Changing a nanobody against a ribonuclease P protein

The target is the protein component of ribonuclease P from Candidatus Levybacteria bacterium RBG_16_35_6, or possibly one domain of it. Ribonuclease P trims the 5′ ends of precursor tRNAs.

The target sequence: MLAKKNRLPAKASTRHFLIKIDASFFILKVGENKEKESRFSFVVSKNLDKRATARNRIKRQFRRFIEENCYRIRPGFDFLFKVKNQAIGKKTQEIHKQLENVLKKEGLINEKNSS

The binder is a 118-residue nanobody, which starts as: QVQLVESGGGLVQPGGSLRLSCAASGFTFGDYWMNWYRQVPGQGLEWVTSILLAGSAFYADSVKGRFTVSRDNPKSTVSLQMNSLKPEDTGVYYCMADHVYREDIKHWGQGTQVTVSS

Modelled complex:
Amino acid sequence: MLAKKNRLPAKASTRHFLIKIDASFFILKVGENKEKESRFSFVVSKNLDKRATARNRIKRQFRRFIEENCYRIRPGFDFLFKVKNQAIGKKTQEIHKQLENVLKKEGLINEKNSS
Amino acid sequence: QVQLVESGGGLVQPGGSLRLSCAASGFTFGDYWMNWYRQVPGQGLEWVTSILLAGSAFYADSVKGRFTVSRDNPKSTVSLQMNSLKPEDTGVYYCMADHVYREDIKHWGQGTQVTVSS
């Protein structure tokens, strides 16, 4: 469960996004914030899948990555993930691999300690 | 030895253009976000622009649409194209490297003077 300080309010999610990254499983929007912590939001349209259980499952897959990796994601940014059709039914490992690769490419996530 | 060396500054008339360059050595360039700051005499440093590892960039409102930052990772260089220059752009421009893993690691250049005057 994401800490409250790391939750991006829906109202705030319509502002300040200066970078858009279009990946296979999602579109990521990133903007600087004036907070100490980074904030995260995950959007799954009913148009992708009308079943609430399927939408909630994929939101949990994305949220779990952030919960496990927040300590090494750059602070001070707002992140909005808009889930694409291609993510529906994918294994958590596949989703997490793409999340890490996209964030690493711009330097938004630090390397894990290897030992 | 870590070095950041800025170049390309000079005197230019209002409305003119300059291209600044910053050459980096002594560290792994691909691990750093690159930044431009400027200092107006008698004032503090002002952030101008930042460029992330793959080329996404942020700009201060005062320079959006006029300045373009770019980086060449193989050559370990960052550039700042400055168009439509105004007298308020006058200052010493500094290149700064900000480590993506170690937020306490920053490297600064010595600066290059930009003067916009008629």

Residues are numbered sequentially along each chain, without an antibody numbering scheme. The site on the target takes in strand residues, including Leu18, Ile19, Val30 and Phe77, a loop carrying Arg74 and Pro75, and a helix end at Lys105 and Glu106 that runs into a loop from Gly107 to Glu111.

Every structure and outcome here is a computed prediction, and none comes from an experiment. Each trial modifies the best design so far, called the reference, and is compared with it. Changes are always to the binder.

Does Ser56Asn make binding tighter, looser or the same? The same, by prediction, so the starting design remains the reference. In CDR2, Ser56 rests against the target's Ile19 and hydrogen bonds to its Glu106. Asparagine does both and adds some packing against Glu106. Either small polar side chain can donate a hydrogen bond to a carboxylate, which may be why they perform alike.

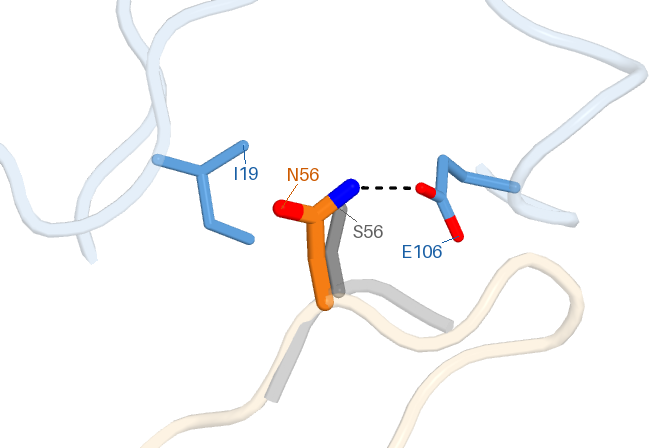
Ser56Asn beside the target's Ile19 and Glu106, with the old side chain in gray, the new one in orange and target residues in blue. Throughout, dashed lines are the polar contacts of just the one model drawn; the text counts only contacts that most of the models share.

Does the Tyr59Ile variant bind the target more tightly than the reference? Yes, it is predicted to, and it becomes the new reference. Tyr59 in CDR2 has no consistent contact with the target, and isoleucine only grazes the target's Leu18. The gains appear elsewhere: the binder's Leu53 adds a backbone hydrogen bond to Glu106, its Phe58 reaches Val30, and its Glu103 settles against Arg74. Isoleucine favors extended backbone, so it may help indirectly by adjusting how CDR2 sits.

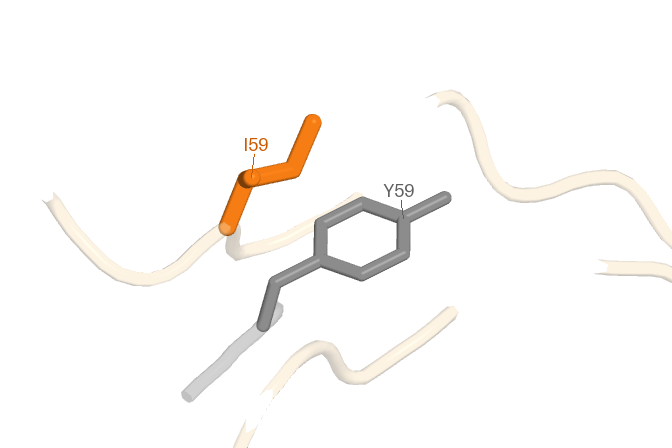
Tyr59Ile, with no target residue near enough to be drawn.

Is the Leu52Tyr variant worse at binding than the reference? Yes, far worse in the prediction. Leu52 in CDR2 nestles against the target's Ile19, Glu106 and Leu108, a largely hydrophobic setting that suits it. With tyrosine, no reliable bound arrangement emerges, so there are no new contacts to inspect. A long, rigid ring with a polar tip plausibly fits this space poorly.

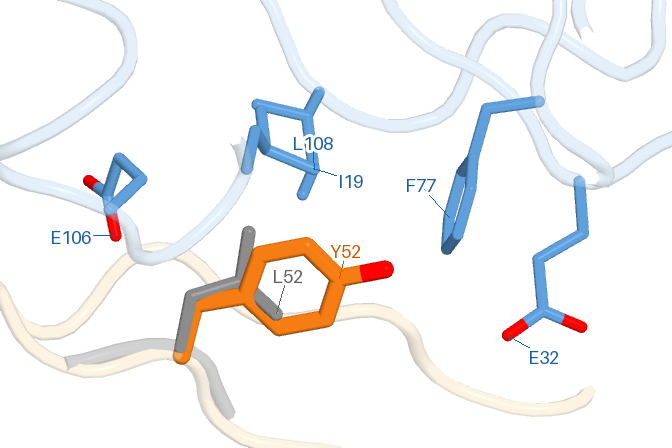
Leu52Tyr with the target's Ile19, Glu32, Phe77, Glu106 and Leu108.

Does Phe58Leu improve binding, or is it a liability? It is a predicted liability. The ring of Phe58, in CDR2, spreads over the target's Leu18, Ile19, Val30, Gly31 and Phe77. Leucine keeps only Leu18 and Ile19. It is still hydrophobic, but seems too small to cover the whole patch.

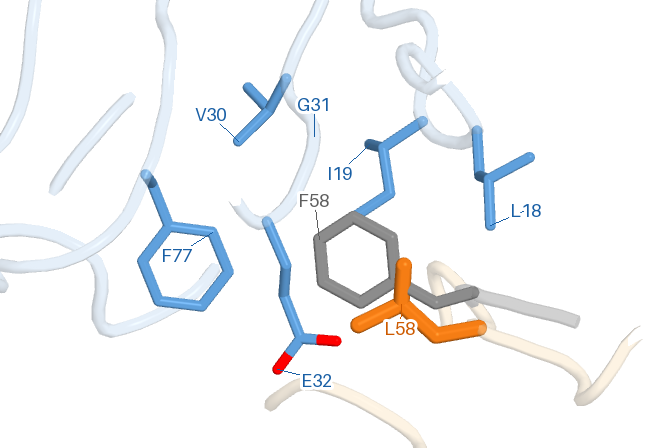
Phe58Leu with the target's Leu18, Ile19, Val30, Gly31, Glu32 and Phe77.

Would Ser56Asn, His99Phe and Tyr101Gln together hurt the binder's grip? No, they are expected to improve it, and all three pass into the reference. Asn56 again keeps the hydrogen bond to the target's Glu106 and adds packing there. In CDR3, position 99 only brushes the target's Arg74, whether it is histidine or phenylalanine. Gln101 lies against the target's Asn110 and Glu111 as tyrosine does, and adds a hydrogen bond to the Glu111 backbone. A flexible amide suits such a polar loop, but with the changes made together, none can take the credit alone.

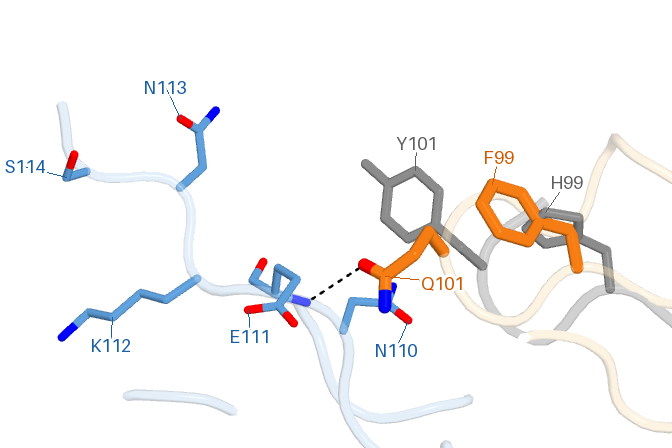
Tyr101Gln and His99Phe with the target's stretch from Asn110 to Ser114.

What is the verdict on Phe58Ile: tighter, looser or the same? Looser, according to the prediction. In this reference, Phe58 covers the target's Leu18, Ile19, Val30, Gly31, Glu32 and Phe77. Isoleucine, like leucine, holds on to just Leu18 and Ile19. Two differently branched side chains losing much the same ground suggests that the reach and flat face of the ring matter.

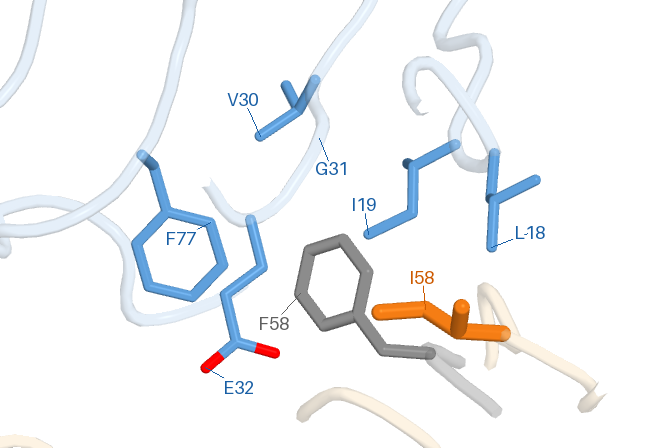
Phe58Ile with the target's Leu18, Ile19, Val30, Gly31, Glu32 and Phe77.

Does the Leu52Asn variant hold the target more tightly than the reference? No, its predicted binding is much weaker. Leucine's contacts with the target's Ile19, Glu106 and Leu108 give way to a complex too uncertain to interpret. Asparagine has roughly leucine's outline but is polar, and burying an amide between hydrophobic side chains is likely to be costly.

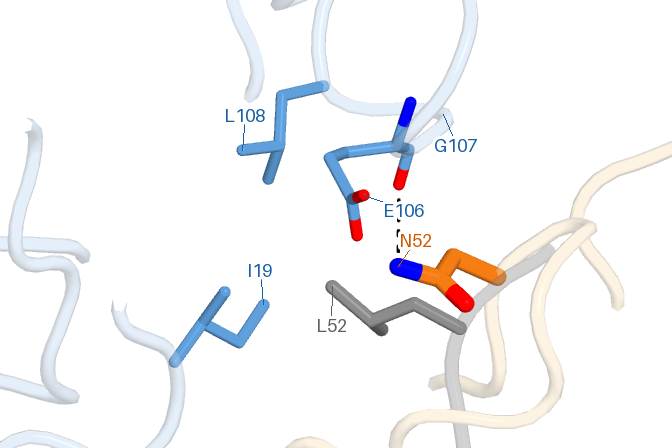
Leu52Asn with the target's Ile19, Glu106, Gly107 and Leu108.

Is Leu52Val worse for binding than the reference? Yes, it is computed to be far worse, and the binder again finds no convincing position on the target. Valine is hydrophobic, but it is shorter and branches next to the backbone, so it may be unable to bridge the target's Ile19 and Leu108 as leucine does. Taken with tyrosine and asparagine, this suggests that position 52 needs both the shape and the chemistry of leucine.

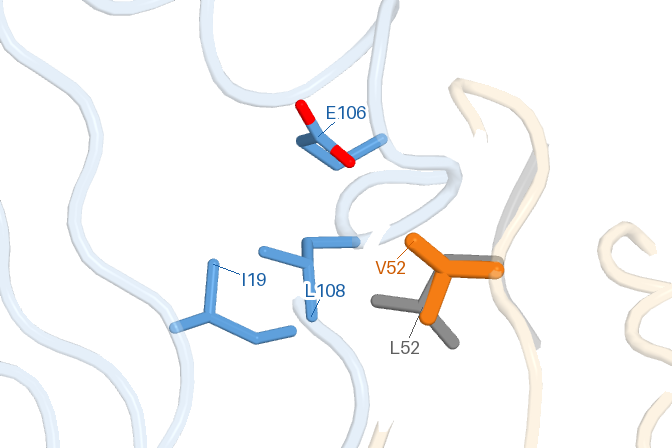
Leu52Val with the target's Ile19, Glu106 and Leu108.

Is Leu53Tyr an improvement or a liability? It is predicted to be a serious liability. Leu53 in CDR2 lies against the target's Glu106 and Gly107 at the helix end, and its backbone hydrogen bonds to Glu106, including to that residue's own backbone. The tyrosine variant yields no dependable complex. Such bonds need a close approach, which a bulkier side chain could obstruct.

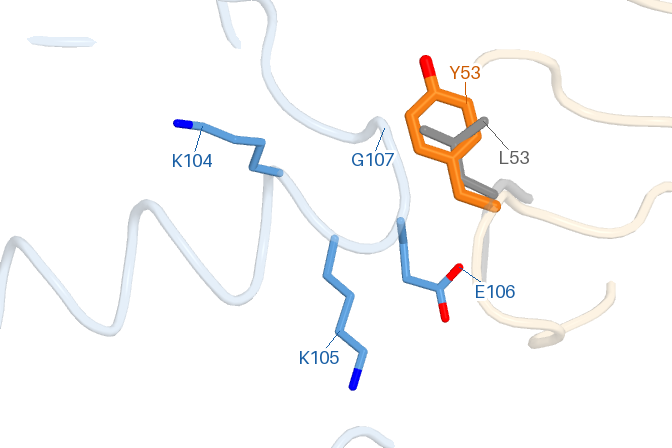
Leu53Tyr with the target's Lys104, Lys105, Glu106 and Gly107.

Would Gly55Phe hurt the binder's hold on the target? Yes, it is expected to weaken binding. Gly55 in CDR2 only skims the target's Glu106, and phenylalanine does no more, so the contacts do not explain the loss. Glycine allows backbone angles that other residues resist, and the loop may depend on that freedom.

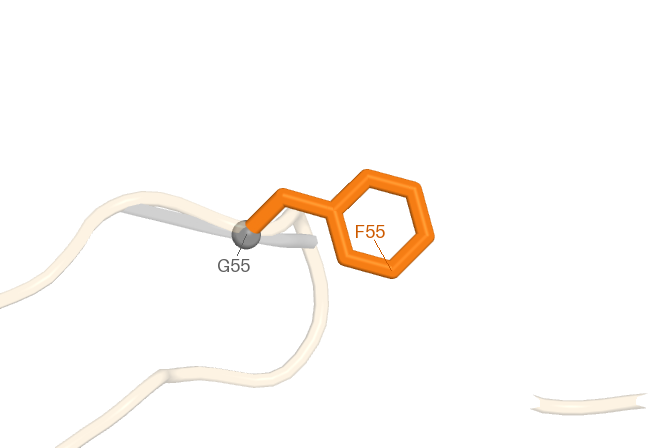
Gly55Phe, with no target residue near enough to be drawn.

With Leu53Phe, is binding tighter, looser or the same? Looser in the prediction, though less drastically than with tyrosine. Phenylalanine keeps leucine's packing on the target's Glu106 and Gly107 and a backbone hydrogen bond to Glu106, and it also reaches Lys105. However, the bond between the two backbones disappears.

The effects spread further. The binder's Asn56 gains a backbone hydrogen bond to Glu106, its Val100 trades Gly107 for Arg74, and its Glu103 loses a salt bridge to Arg74. The binder's Lys106 also ceases to sit near that like-charged arginine. The ring seems to be accommodated only by shifting the interface, at a net cost.

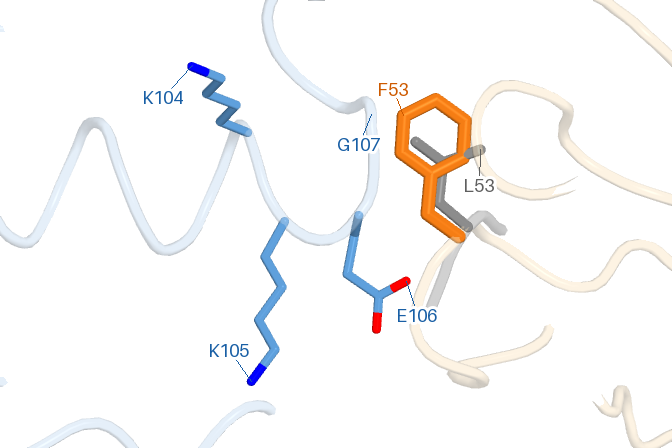
Leu53Phe with the target's Lys104, Lys105, Glu106 and Gly107.

Does the Leu53Ala variant bind more tightly than the reference? No, modelled binding is much weaker, with no trustworthy placement of the binder. Alanine has the same backbone groups that leucine uses to bond with the target's Glu106, but little side chain to lay against Glu106 and Gly107. Leucine's packing may be what holds those bonds in position.

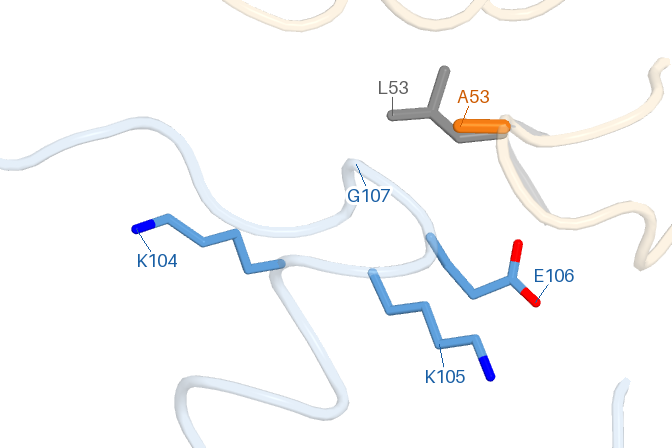
Leu53Ala with the target's Lys104, Lys105, Glu106 and Gly107.

Is a variant combining Leu52Gly, Leu53Phe and Asn56Leu worse at binding? Yes, it is predicted to be far worse, and no clear bound arrangement survives. Glycine removes the side chain that meets the target's Ile19 and Leu108, phenylalanine already costs something on its own, and leucine at 56 cannot form asparagine's side-chain hydrogen bond to the target's Glu106. All three residues border Glu106 in the reference, and their shares of the loss cannot be separated.

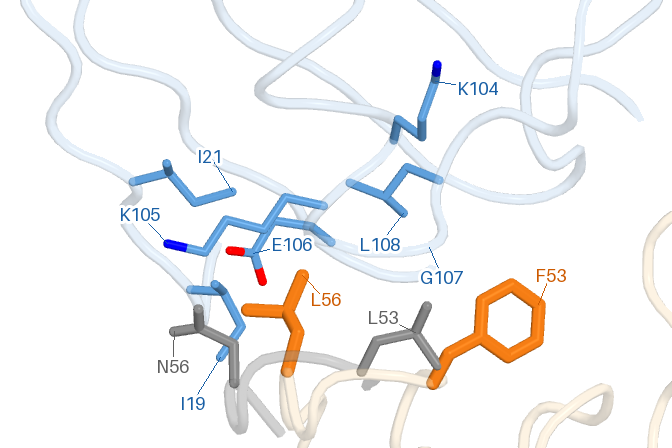
Leu53Phe and Asn56Leu with the target's Ile19, Ile21 and the stretch from Lys104 to Leu108.

Does Leu53Gly help binding, or is it a liability? It is a large liability in the prediction, which gives no credible complex. Glycine strips away the side chain that covers the target's Glu106 and Gly107, and probably loosens the backbone that bonds to Glu106. With both smaller and larger replacements faring worse, position 53 appears to need a side chain of intermediate size.

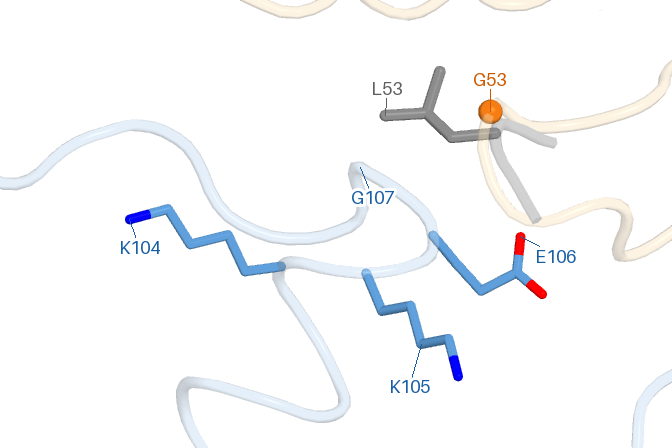
Leu53Gly, laid onto the earlier design's pose, with the target's Lys104, Lys105, Glu106 and Gly107.

Would Asn56Ser hurt the binder's grip? No, predicted binding holds about steady, and the reference keeps Asn56. Serine gives up some packing on the target's Glu106 but preserves the hydrogen bond to it and the contact with Ile19. This reversal also suggests that the earlier three-change gain comes from His99Phe, Tyr101Gln or both.

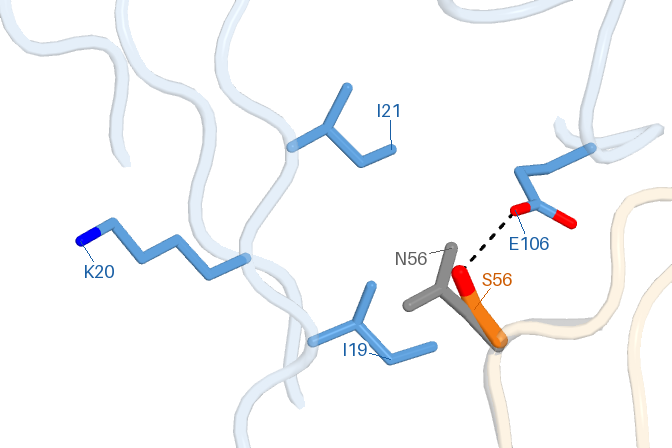
Asn56Ser with the target's Ile19, Lys20, Ile21 and Glu106.

Does Glu103Gln leave binding tighter, looser or the same? Tighter, by prediction, and this variant becomes the reference. Glu103 in CDR3 forms a salt bridge with the target's Arg74 and rests against both Arg74 and Pro75. Glutamine retains only the packing on Arg74, so the contacts alone do not account for the gain. The binder's Asp98 also pairs with that arginine, and a second negative charge may add too little to repay the cost of shedding its surrounding water.

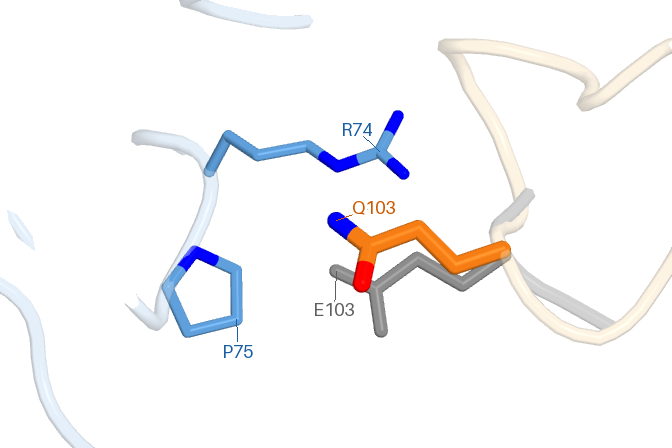
Glu103Gln with the target's Arg74 and Pro75.

Does the Gly55Pro variant bind more tightly than the reference? No, it is expected to bind much more weakly. Proline, like glycine, makes only glancing contact with the target's Glu106, but the binder's Leu52 loses its packing on the target's Leu108. Proline restricts the backbone severely and may distort CDR2. Together with the phenylalanine result, this points to a structural role for glycine.

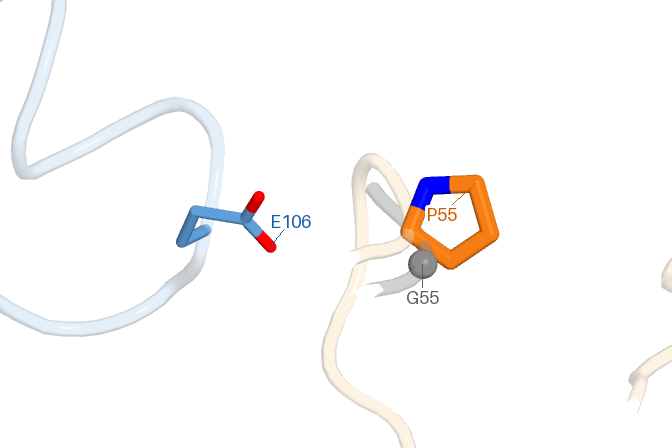
Gly55Pro with the target's Glu106.

The best design overall carries Ser56Asn, Tyr59Ile, His99Phe, Tyr101Gln and Glu103Gln. It is predicted to bind far better than the starting nanobody, although its modelled interface carries only moderate confidence.

Its sequence: QVQLVESGGGLVQPGGSLRLSCAASGFTFGDYWMNWYRQVPGQGLEWVTSILLAGNAFIADSVKGRFTVSRDNPKSTVSLQMNSLKPEDTGVYYCMADFVQRQDIKHWGQGTQVTVSS

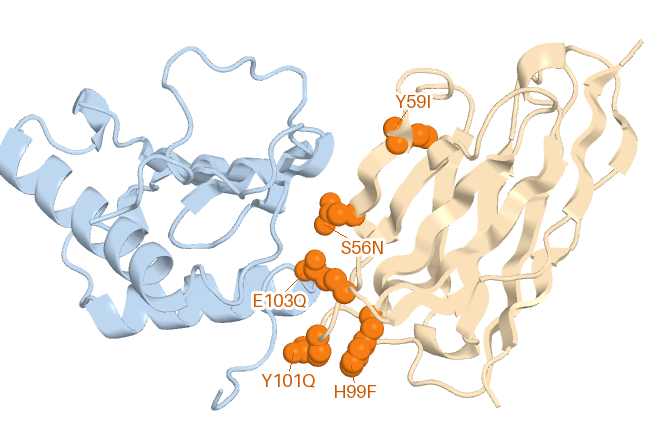
The whole final complex, with the target in pale blue, the binder in pale orange and the side chains that differ from the start as orange spheres.

For this target, the predictions favor a binder whose CDR2 fits closely around the target's Glu106 and the hydrophobic surface beside it. That means leucine at 52 to span the target's Ile19 and Leu108, leucine at 53 against the helix end, and phenylalanine at 58 to cover the patch from Leu18 to Phe77. They also favor glycine at 55, a small hydrogen bond donor such as serine or asparagine at 56, and isoleucine over tyrosine at 59.

In CDR3, they prefer neutral glutamine to glutamate at 103, next to the target's Arg74. Phe99 and Gln101 are favored as a pair, with the glutamine bonding to the backbone of the target's Glu111. The binder's Trp33, Ala54, Asp98 and Val100 also form part of the modelled interface, but no trial tests them. The changes the predictions discourage are smaller, aromatic or polar replacements for the two leucines, trading the ring at 58 for an aliphatic side chain, and a bulky or rigid residue at 55.